User: The target is a DUF4440 domain-containing protein from Burkholderiaceae: MNAGEAPRHAALERHGERVRRLAAGDLAGLADLLDDDLVYVHSTGLVQGKAEVIGFFTQTLHVLDLRTRIAHFTVGSDMACVGLFQRMHAQLQTDPPRELCTYSYVSETWCLCGGDWRLRHFQSTALSKEAAQL

The starting nanobody, numbered sequentially along its chain: QVQLVESGGGLVQAGGSLRLSCAASGFTFIILEMAWYRQAPGKEREWVAAIWDPGGFTRYADSVKGRFTISRDNAKNTVYLQMNSLKPEDTAVYYCNVLSLRSGNKIKDYWGQGTQVTVSA

Modelled complex:
Amino acid sequence: MNAGEAPRHAALERHGERVRRLAAGDLAGLADLLDDDLVYVHSTGLVQGKAEVIGFFTQTLHVLDLRTRIAHFTVGSDMACVGLFQRMHAQLQTDPPRELCTYSYVSETWCLCGGDWRLRHFQSTALSKEAAQL
Amino acid sequence: QVQLVESGGGLVQAGGSLRLSCAASGFTFIILEMAWYRQAPGKEREWVAAIWDPGGFTRYADSVKGRFTISRDNAKNTVYLQMNSLKPEDTAVYYCNVLSLRSGNKIKDYWGQGTQVTVSA
Repeated sequence: MNAGEAPRHAALERHGERVRRLAAGDLAGLADLLDDDLVYVHSTGLVQGKAEVIGFFTQTLHVLDLRTRIAHFTVGSDMACVGLFQRMHAQLQTDPPRELCTYSYVSETWCLCGGDWRLRHFQSTALSKEAAQL
Repeated sequence: QVQLVESGGGLVQAGGSLRLSCAASGFTFIILEMAWYRQAPGKEREWVAAIWDPGGFTRYADSVKGRFTISRDNAKNTVYLQMNSLKPEDTAVYYCNVLSLRSGNKIKDYWGQGTQVTVSA
């Protein structure tokens, strides 16, 4: 291991997998990252649990691309918080489909549950493009 | 009961400006997007501009980009379309559209009755 390549914290690796799996449409893989007691707060103010949010990304909104910039990381022994700016390019499943691009600040709370880091709380606050600086 | 009321249409000379408004009321569901469409005589309805409710992200059809600006008053559930440098080909009935999220992750459109914009040469 090179001195400048220290291992990332596992919660940061899981955060990266959330972004990758969601952008790739790997919803089964995304579900594996989610705690059964997940609270997911959409930028619209809609609050969903794990099954409902997977259904949302399956039926309602197909994510095409995510760009992120981590702004904050705070870690304890069994909880970690990741704060980030996010740009989401997505397609609403209307007829015909409608494309959109949204900007937000995201707060992720990861918990260490049985040796695995899983997403316990997700909250997205809508931003203008200018405020997100992405 | 959901209502969408457009206003601000009229007759204007080419090069002029108009501002359309659409007031949305009676919504008990989450609003995802507010948009403007238009339909010229003998043509299919076409999308003009949209604003995603959270965060105010805007999109425009190529034919109006740089001339039209969509905006929203967050407090009033009202969307506006500022139309500048109007051309005769902008003549159409302009419709307000609201896209909402219903229970069970279902999406539903709501449409206004339209407002006429006529641009004379």

Every structure and binding effect discussed here is computed rather than measured.

What does L99F do in the binder's CDR3?

Reply: L99 rests against target L92 and T94. The mutant is predicted to bind far worse, and no reliable complex emerges. The aromatic ring is probably too bulky for the space leucine fills.

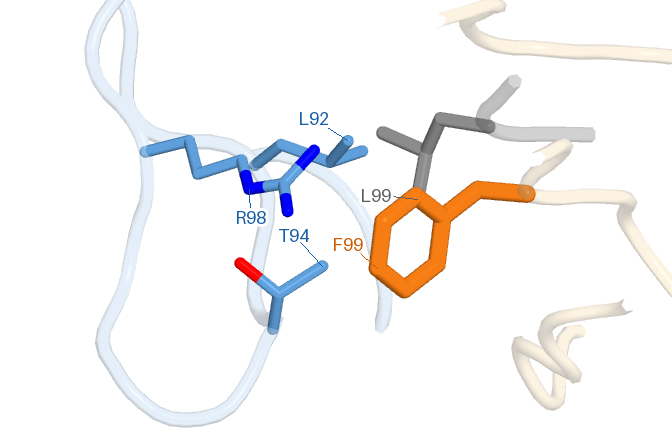
L99F beside target L92, T94 and R98, with the old side chain gray, the new one orange and target residues blue. Throughout, dashed lines are the polar contacts of just the one model drawn; the description keeps to bonds found in a majority of the models.

User: What about N105K, in the same loop?

Reply: N105 hydrogen-bonds to target Q48 and the backbone of E52, lies against F56, and bonds to T60 through its own backbone. The swap is computed to be strongly unfavorable, leaving the binder's placement uncertain. A long, charged lysine likely cannot reproduce the short amide's bonding geometry.

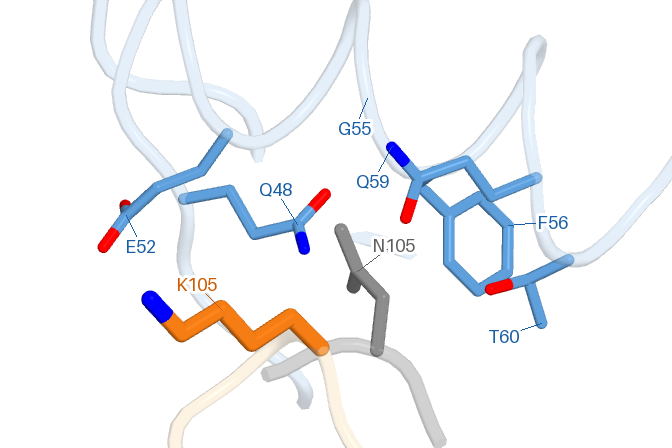
N105K near target Q48, E52, F56 and T60.

User: And L99K+N105E?

Reply: These replace the leucine touching target L92 and T94 and the asparagine bonded to target Q48, E52 and T60. The pair is predicted to be very harmful. With no dependable pose, blame cannot be divided, though burying a charge at either site could be costly.

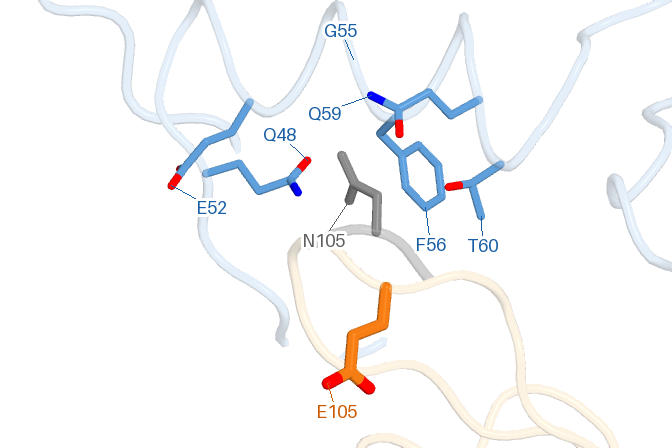
N105E laid onto the parent's pose, near target Q48, E52, F56 and T60.

User: How does I30L+N105M fare?

Reply: I30 in CDR1 touches target L46, while N105 holds its network around target Q48. This mutant is predicted to bind much worse and has no trustworthy docking position. Methionine lacks the amide's hydrogen-bonding groups, a plausible cause, although I30L may contribute.

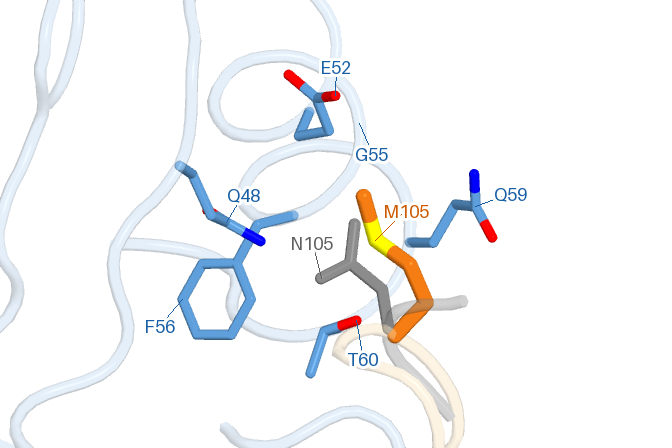
N105M among target Q48, E52, F56 and T60.

User: What happens with G55N in CDR2?

Reply: G55 only grazes target A126. The swap is predicted to be harmless but brings no gain, so the starting design remains the parent. Asparagine brushes target C101, T102, Y103 and L127, apparently too lightly to matter.

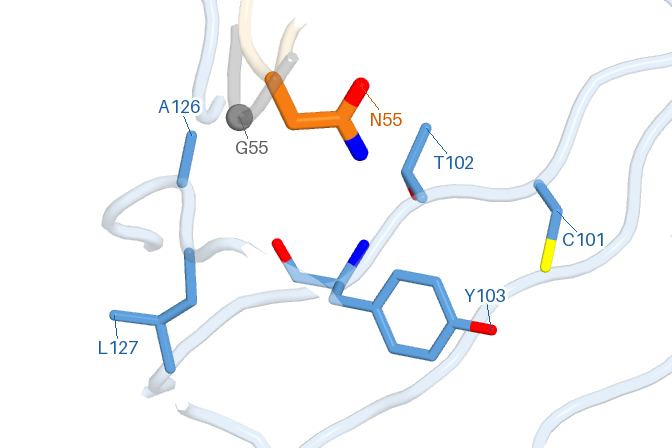
G55N near target C101, Y103, A126 and L127.

User: And I107L in CDR3?

Reply: I107 sits against target T60, L92 and T94. The mutant is predicted to bind better and becomes the parent. Leucine keeps target T60 and L92 and trades T94 for Q93. Moving the branch one carbon outward may fit this patch better while preserving its hydrophobic cover.

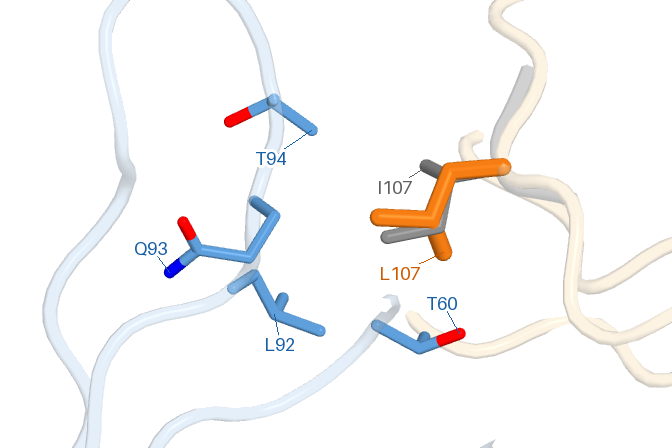
I107L against target T60, L92, Q93 and T94.

User: What does G56S+F57W do to that parent?

Reply: In CDR2, G56 has no lasting target contact and F57 leans on target C101. The pair is computed to be neutral and is not kept. Serine finds no steady partner and tryptophan only skims C101, so the larger ring seems to go unused here.

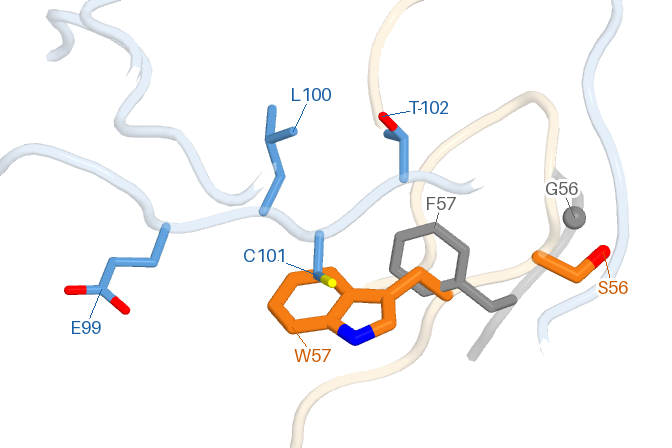
G56S+F57W beside target E99, L100, C101 and T102.

User: How about L101V in CDR3?

Reply: Binder L101 presses on target F56. The swap is computed to be unfavorable. Valine meets target L46 instead, and binder L107 loses target Q93. Binder I30 gains target G45, and binder L32 and W52 gain target T44, evidently without compensating. Valine is probably too short to reach the helix carrying F56.

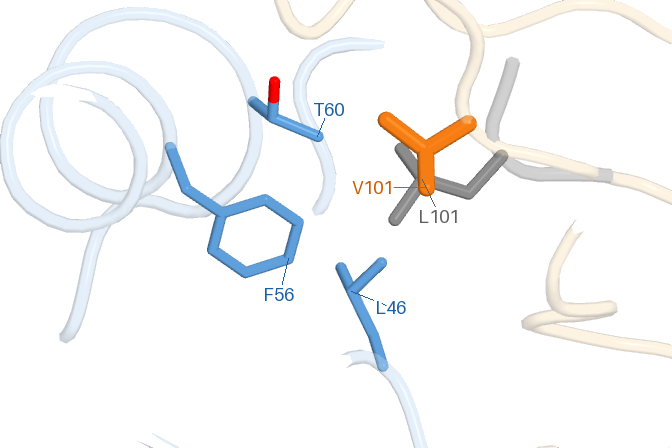
L101V near target L46, F56 and T60.

User: And K106R?

Reply: K106, also in CDR3, makes no persistent contact with the target. The mutant is predicted to bind about as well as the parent, which stays. Arginine finds no partner either, consistent with exchanging one exposed positive charge for another.

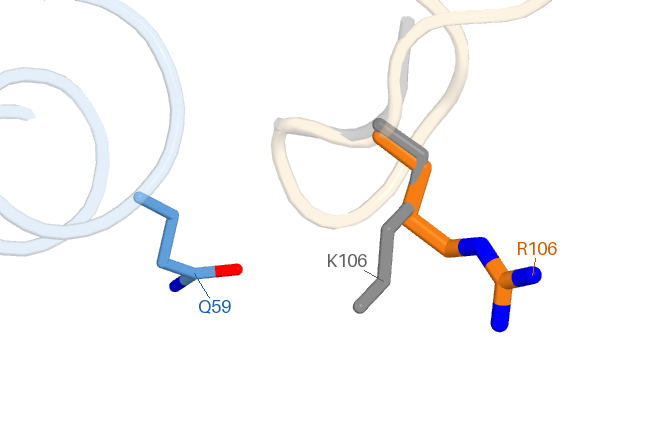
K106R with target Q59.

User: What comes of L101F+G104A?

Reply: Binder L101 contacts target F56, and the backbone of G104 hydrogen-bonds to target Q59. Together the swaps are predicted to be harmful. Phenylalanine lies on target T60 instead of F56, and alanine loses the Q59 bond, though binder L32 picks up target T44. Added bulk at either position may shift the loop along the helix.

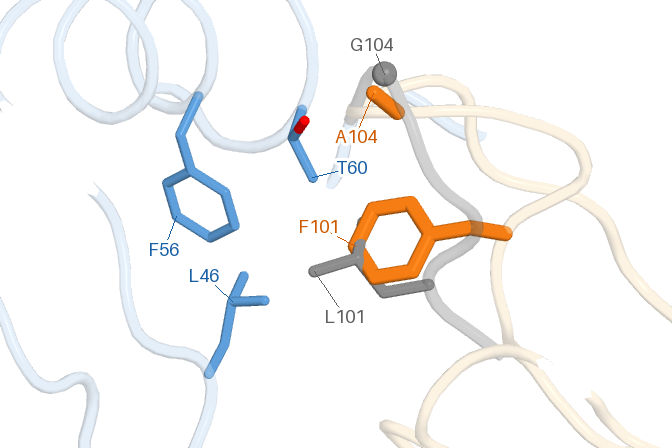
L101F+G104A near target L46, F56 and T60.

User: What about L32R+L99I?

Reply: L32 in CDR1 lightly touches target T44 and L92, and L99 rests on target T94. The combination is computed to be highly unfavorable, with no credible bound arrangement. A large cation near nonpolar target L92 is a reasonable suspect, but isoleucine's different branching could also matter.

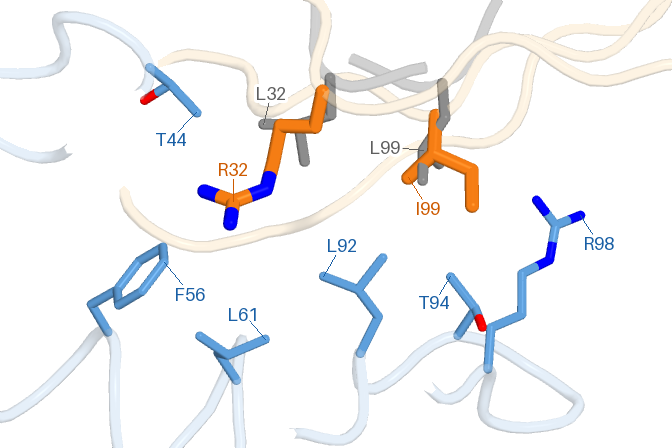
L32R+L99I among target T44, F56, L92 and T94.

User: And W52N in CDR2?

Reply: W52 covers target L92, L100 and T102. The swap is predicted to be helpful and is carried forward. Asparagine keeps the L100 contact and adds a hydrogen bond to the backbone of target C101. Satisfying a polar group on this strand may be worth more than the ring's broader packing.

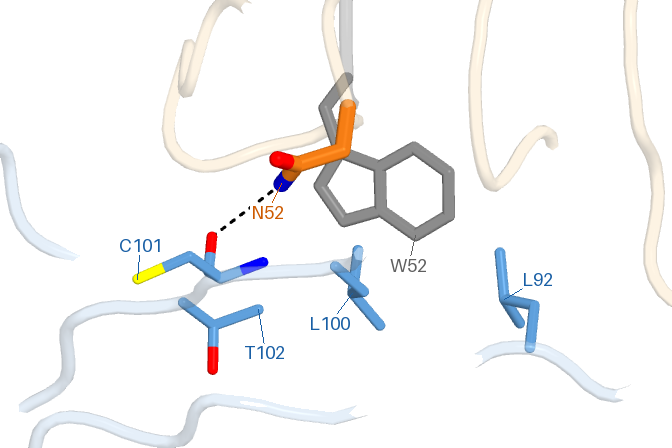
W52N beside target L92, L100, C101 and T102.

User: How does I30P+F57W compare with this parent?

Reply: Here I30 touches target T44, and F57 touches target C101. The mutant is predicted to bind better and takes over as parent. Proline contacts target T44 and L46, and tryptophan spreads across target E99, L100 and C101, while binder N97 loses its hydrogen bond to target R98. The smaller residue now at binder position 52 may let tryptophan settle as it did not before, but proline could equally account for the gain.

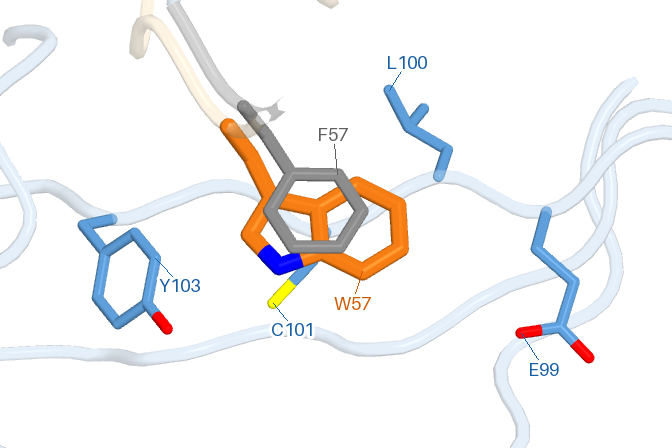
F57W along target E99, L100, C101 and Y103.

User: What does G56S+L99V do?

Reply: G56 still lacks a steady partner, while L99 touches target L92, T94 and R98. The pair is predicted to be harmless, with no advantage, and is left behind. Serine reaches target S128, and valine retains only T94. Binder E33 gains target L92, and binder Y37 and N97 bond to target R98, but binder P30 and N52 lose target L46 and L100 respectively. These changes plausibly cancel.

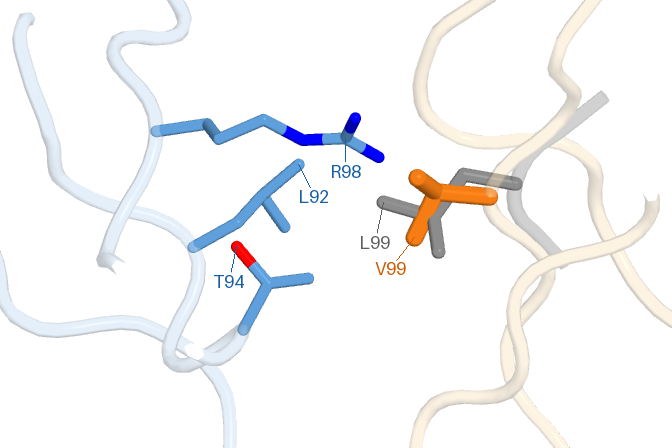
L99V beside target L92, T94 and R98.

User: And L101Y+L107H?

Reply: Binder L101 lies against target L46 and F56, and L107 against target T60, L92 and Q93. The mutant is predicted to bind far worse, and its pose cannot be placed with confidence. Rigid, more polar rings probably suit these leucine sites poorly, though neither swap is tested alone.

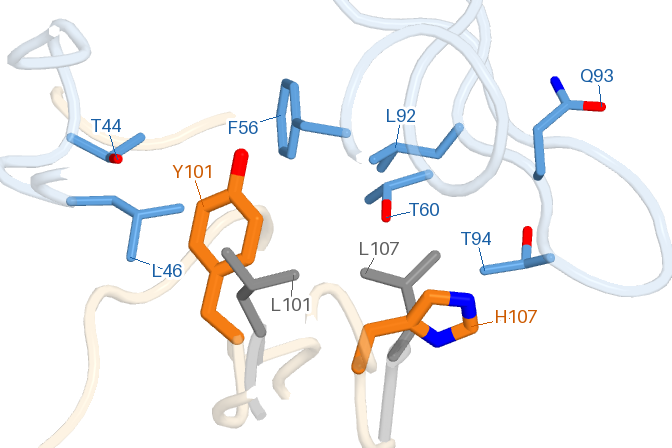
L101Y+L107H among target L46, F56, T60, L92 and Q93.

User: What about P54A+G56S in CDR2?

Reply: P54 rests on target A126, and G56 has no stable contact. The pair is computed to be favorable and joins the parent. Alanine only grazes A126 and serine meets target S128, while binder N52 loses target L100 and binder L99 loses target R98. These contacts do not readily explain the gain. Removing proline may relax the loop, but neither swap can take sole credit.

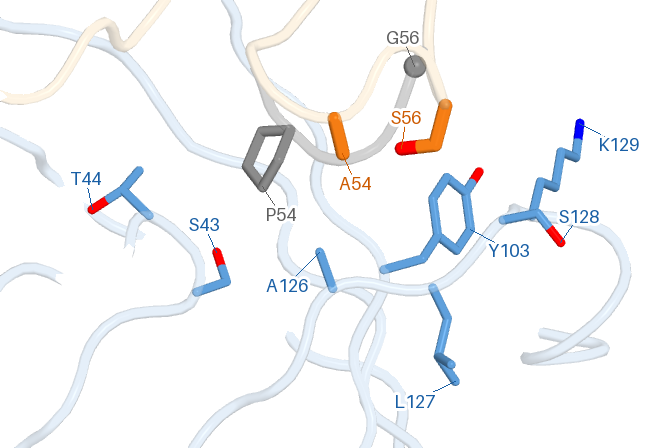
P54A+G56S near target Y103, A126, L127 and S128.

User: How does W57N+L101F turn out?

Reply: W57 spans target E99, L100, C101 and Y103, and binder L101 touches target F56 and T60. The swaps are predicted to be severely harmful, yielding no reliable complex. Losing the broad ring likely removes useful packing, and L101F, already part of an unfavorable pair, may add to the damage.

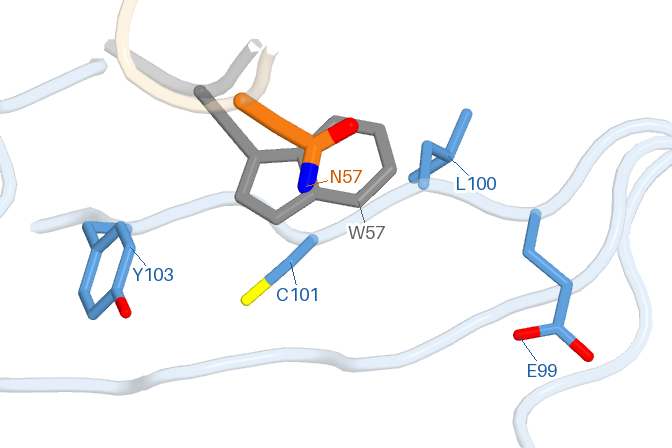
W57N beside target E99, L100, C101 and Y103.

User: Which design comes out best overall?

Reply: The one carrying I30P+W52N+P54A+G56S+F57W+I107L. It is predicted to bind far better than the start, with a confidently modelled interface.

Its sequence: QVQLVESGGGLVQAGGSLRLSCAASGFTFPILEMAWYRQAPGKEREWVAAINDAGSWTRYADSVKGRFTISRDNAKNTVYLQMNSLKPEDTAVYYCNVLSLRSGNKLKDYWGQGTQVTVSA

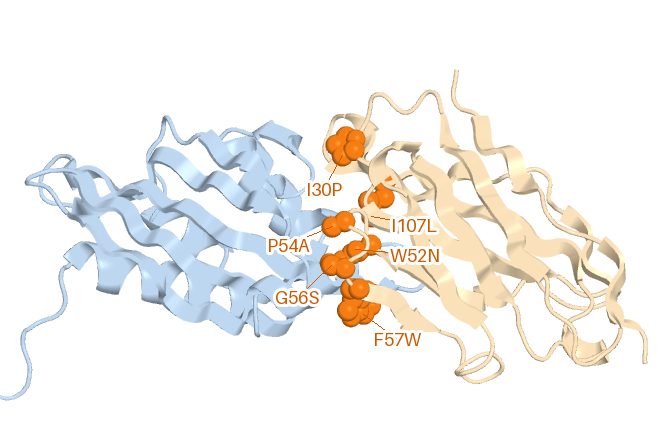
The final complex, with the target pale blue, the binder pale orange and side chains that differ from the start as orange spheres.

User: What does this target want from a binder?

Reply: In CDR3, the predictions favor medium-sized aliphatic side chains: L99 against target L92 and T94, L101 against target F56 and T60, and L107 against target T60, L92 and Q93. They also favor keeping N105, whose short amide and backbone link target Q48, E52 and T60.

In CDR2, they favor a small hydrogen-bonding residue, N52, facing the backbone of target C101, and a broad aromatic, W57, along the same strand. Binder S56 meets target S128, and in CDR1, P30 and L32 cover target L46 and L92. The binder's P30, A54, S56 and W57 all arrive in pairs, so their individual worth is uncertain. Binder R59 and D109 form modelled salt bridges with target E99 and R98 respectively, though no mutant tests them.

The predictions argue most directly against phenylalanine at binder position 99, valine at 101 and lysine at 105. Paired swaps also caution against other replacements of N105, aromatics at 101, charges at 32 or 99, histidine at 107 and a small polar residue at 57. The swaps at peripheral positions 55 and 106 make little computed difference.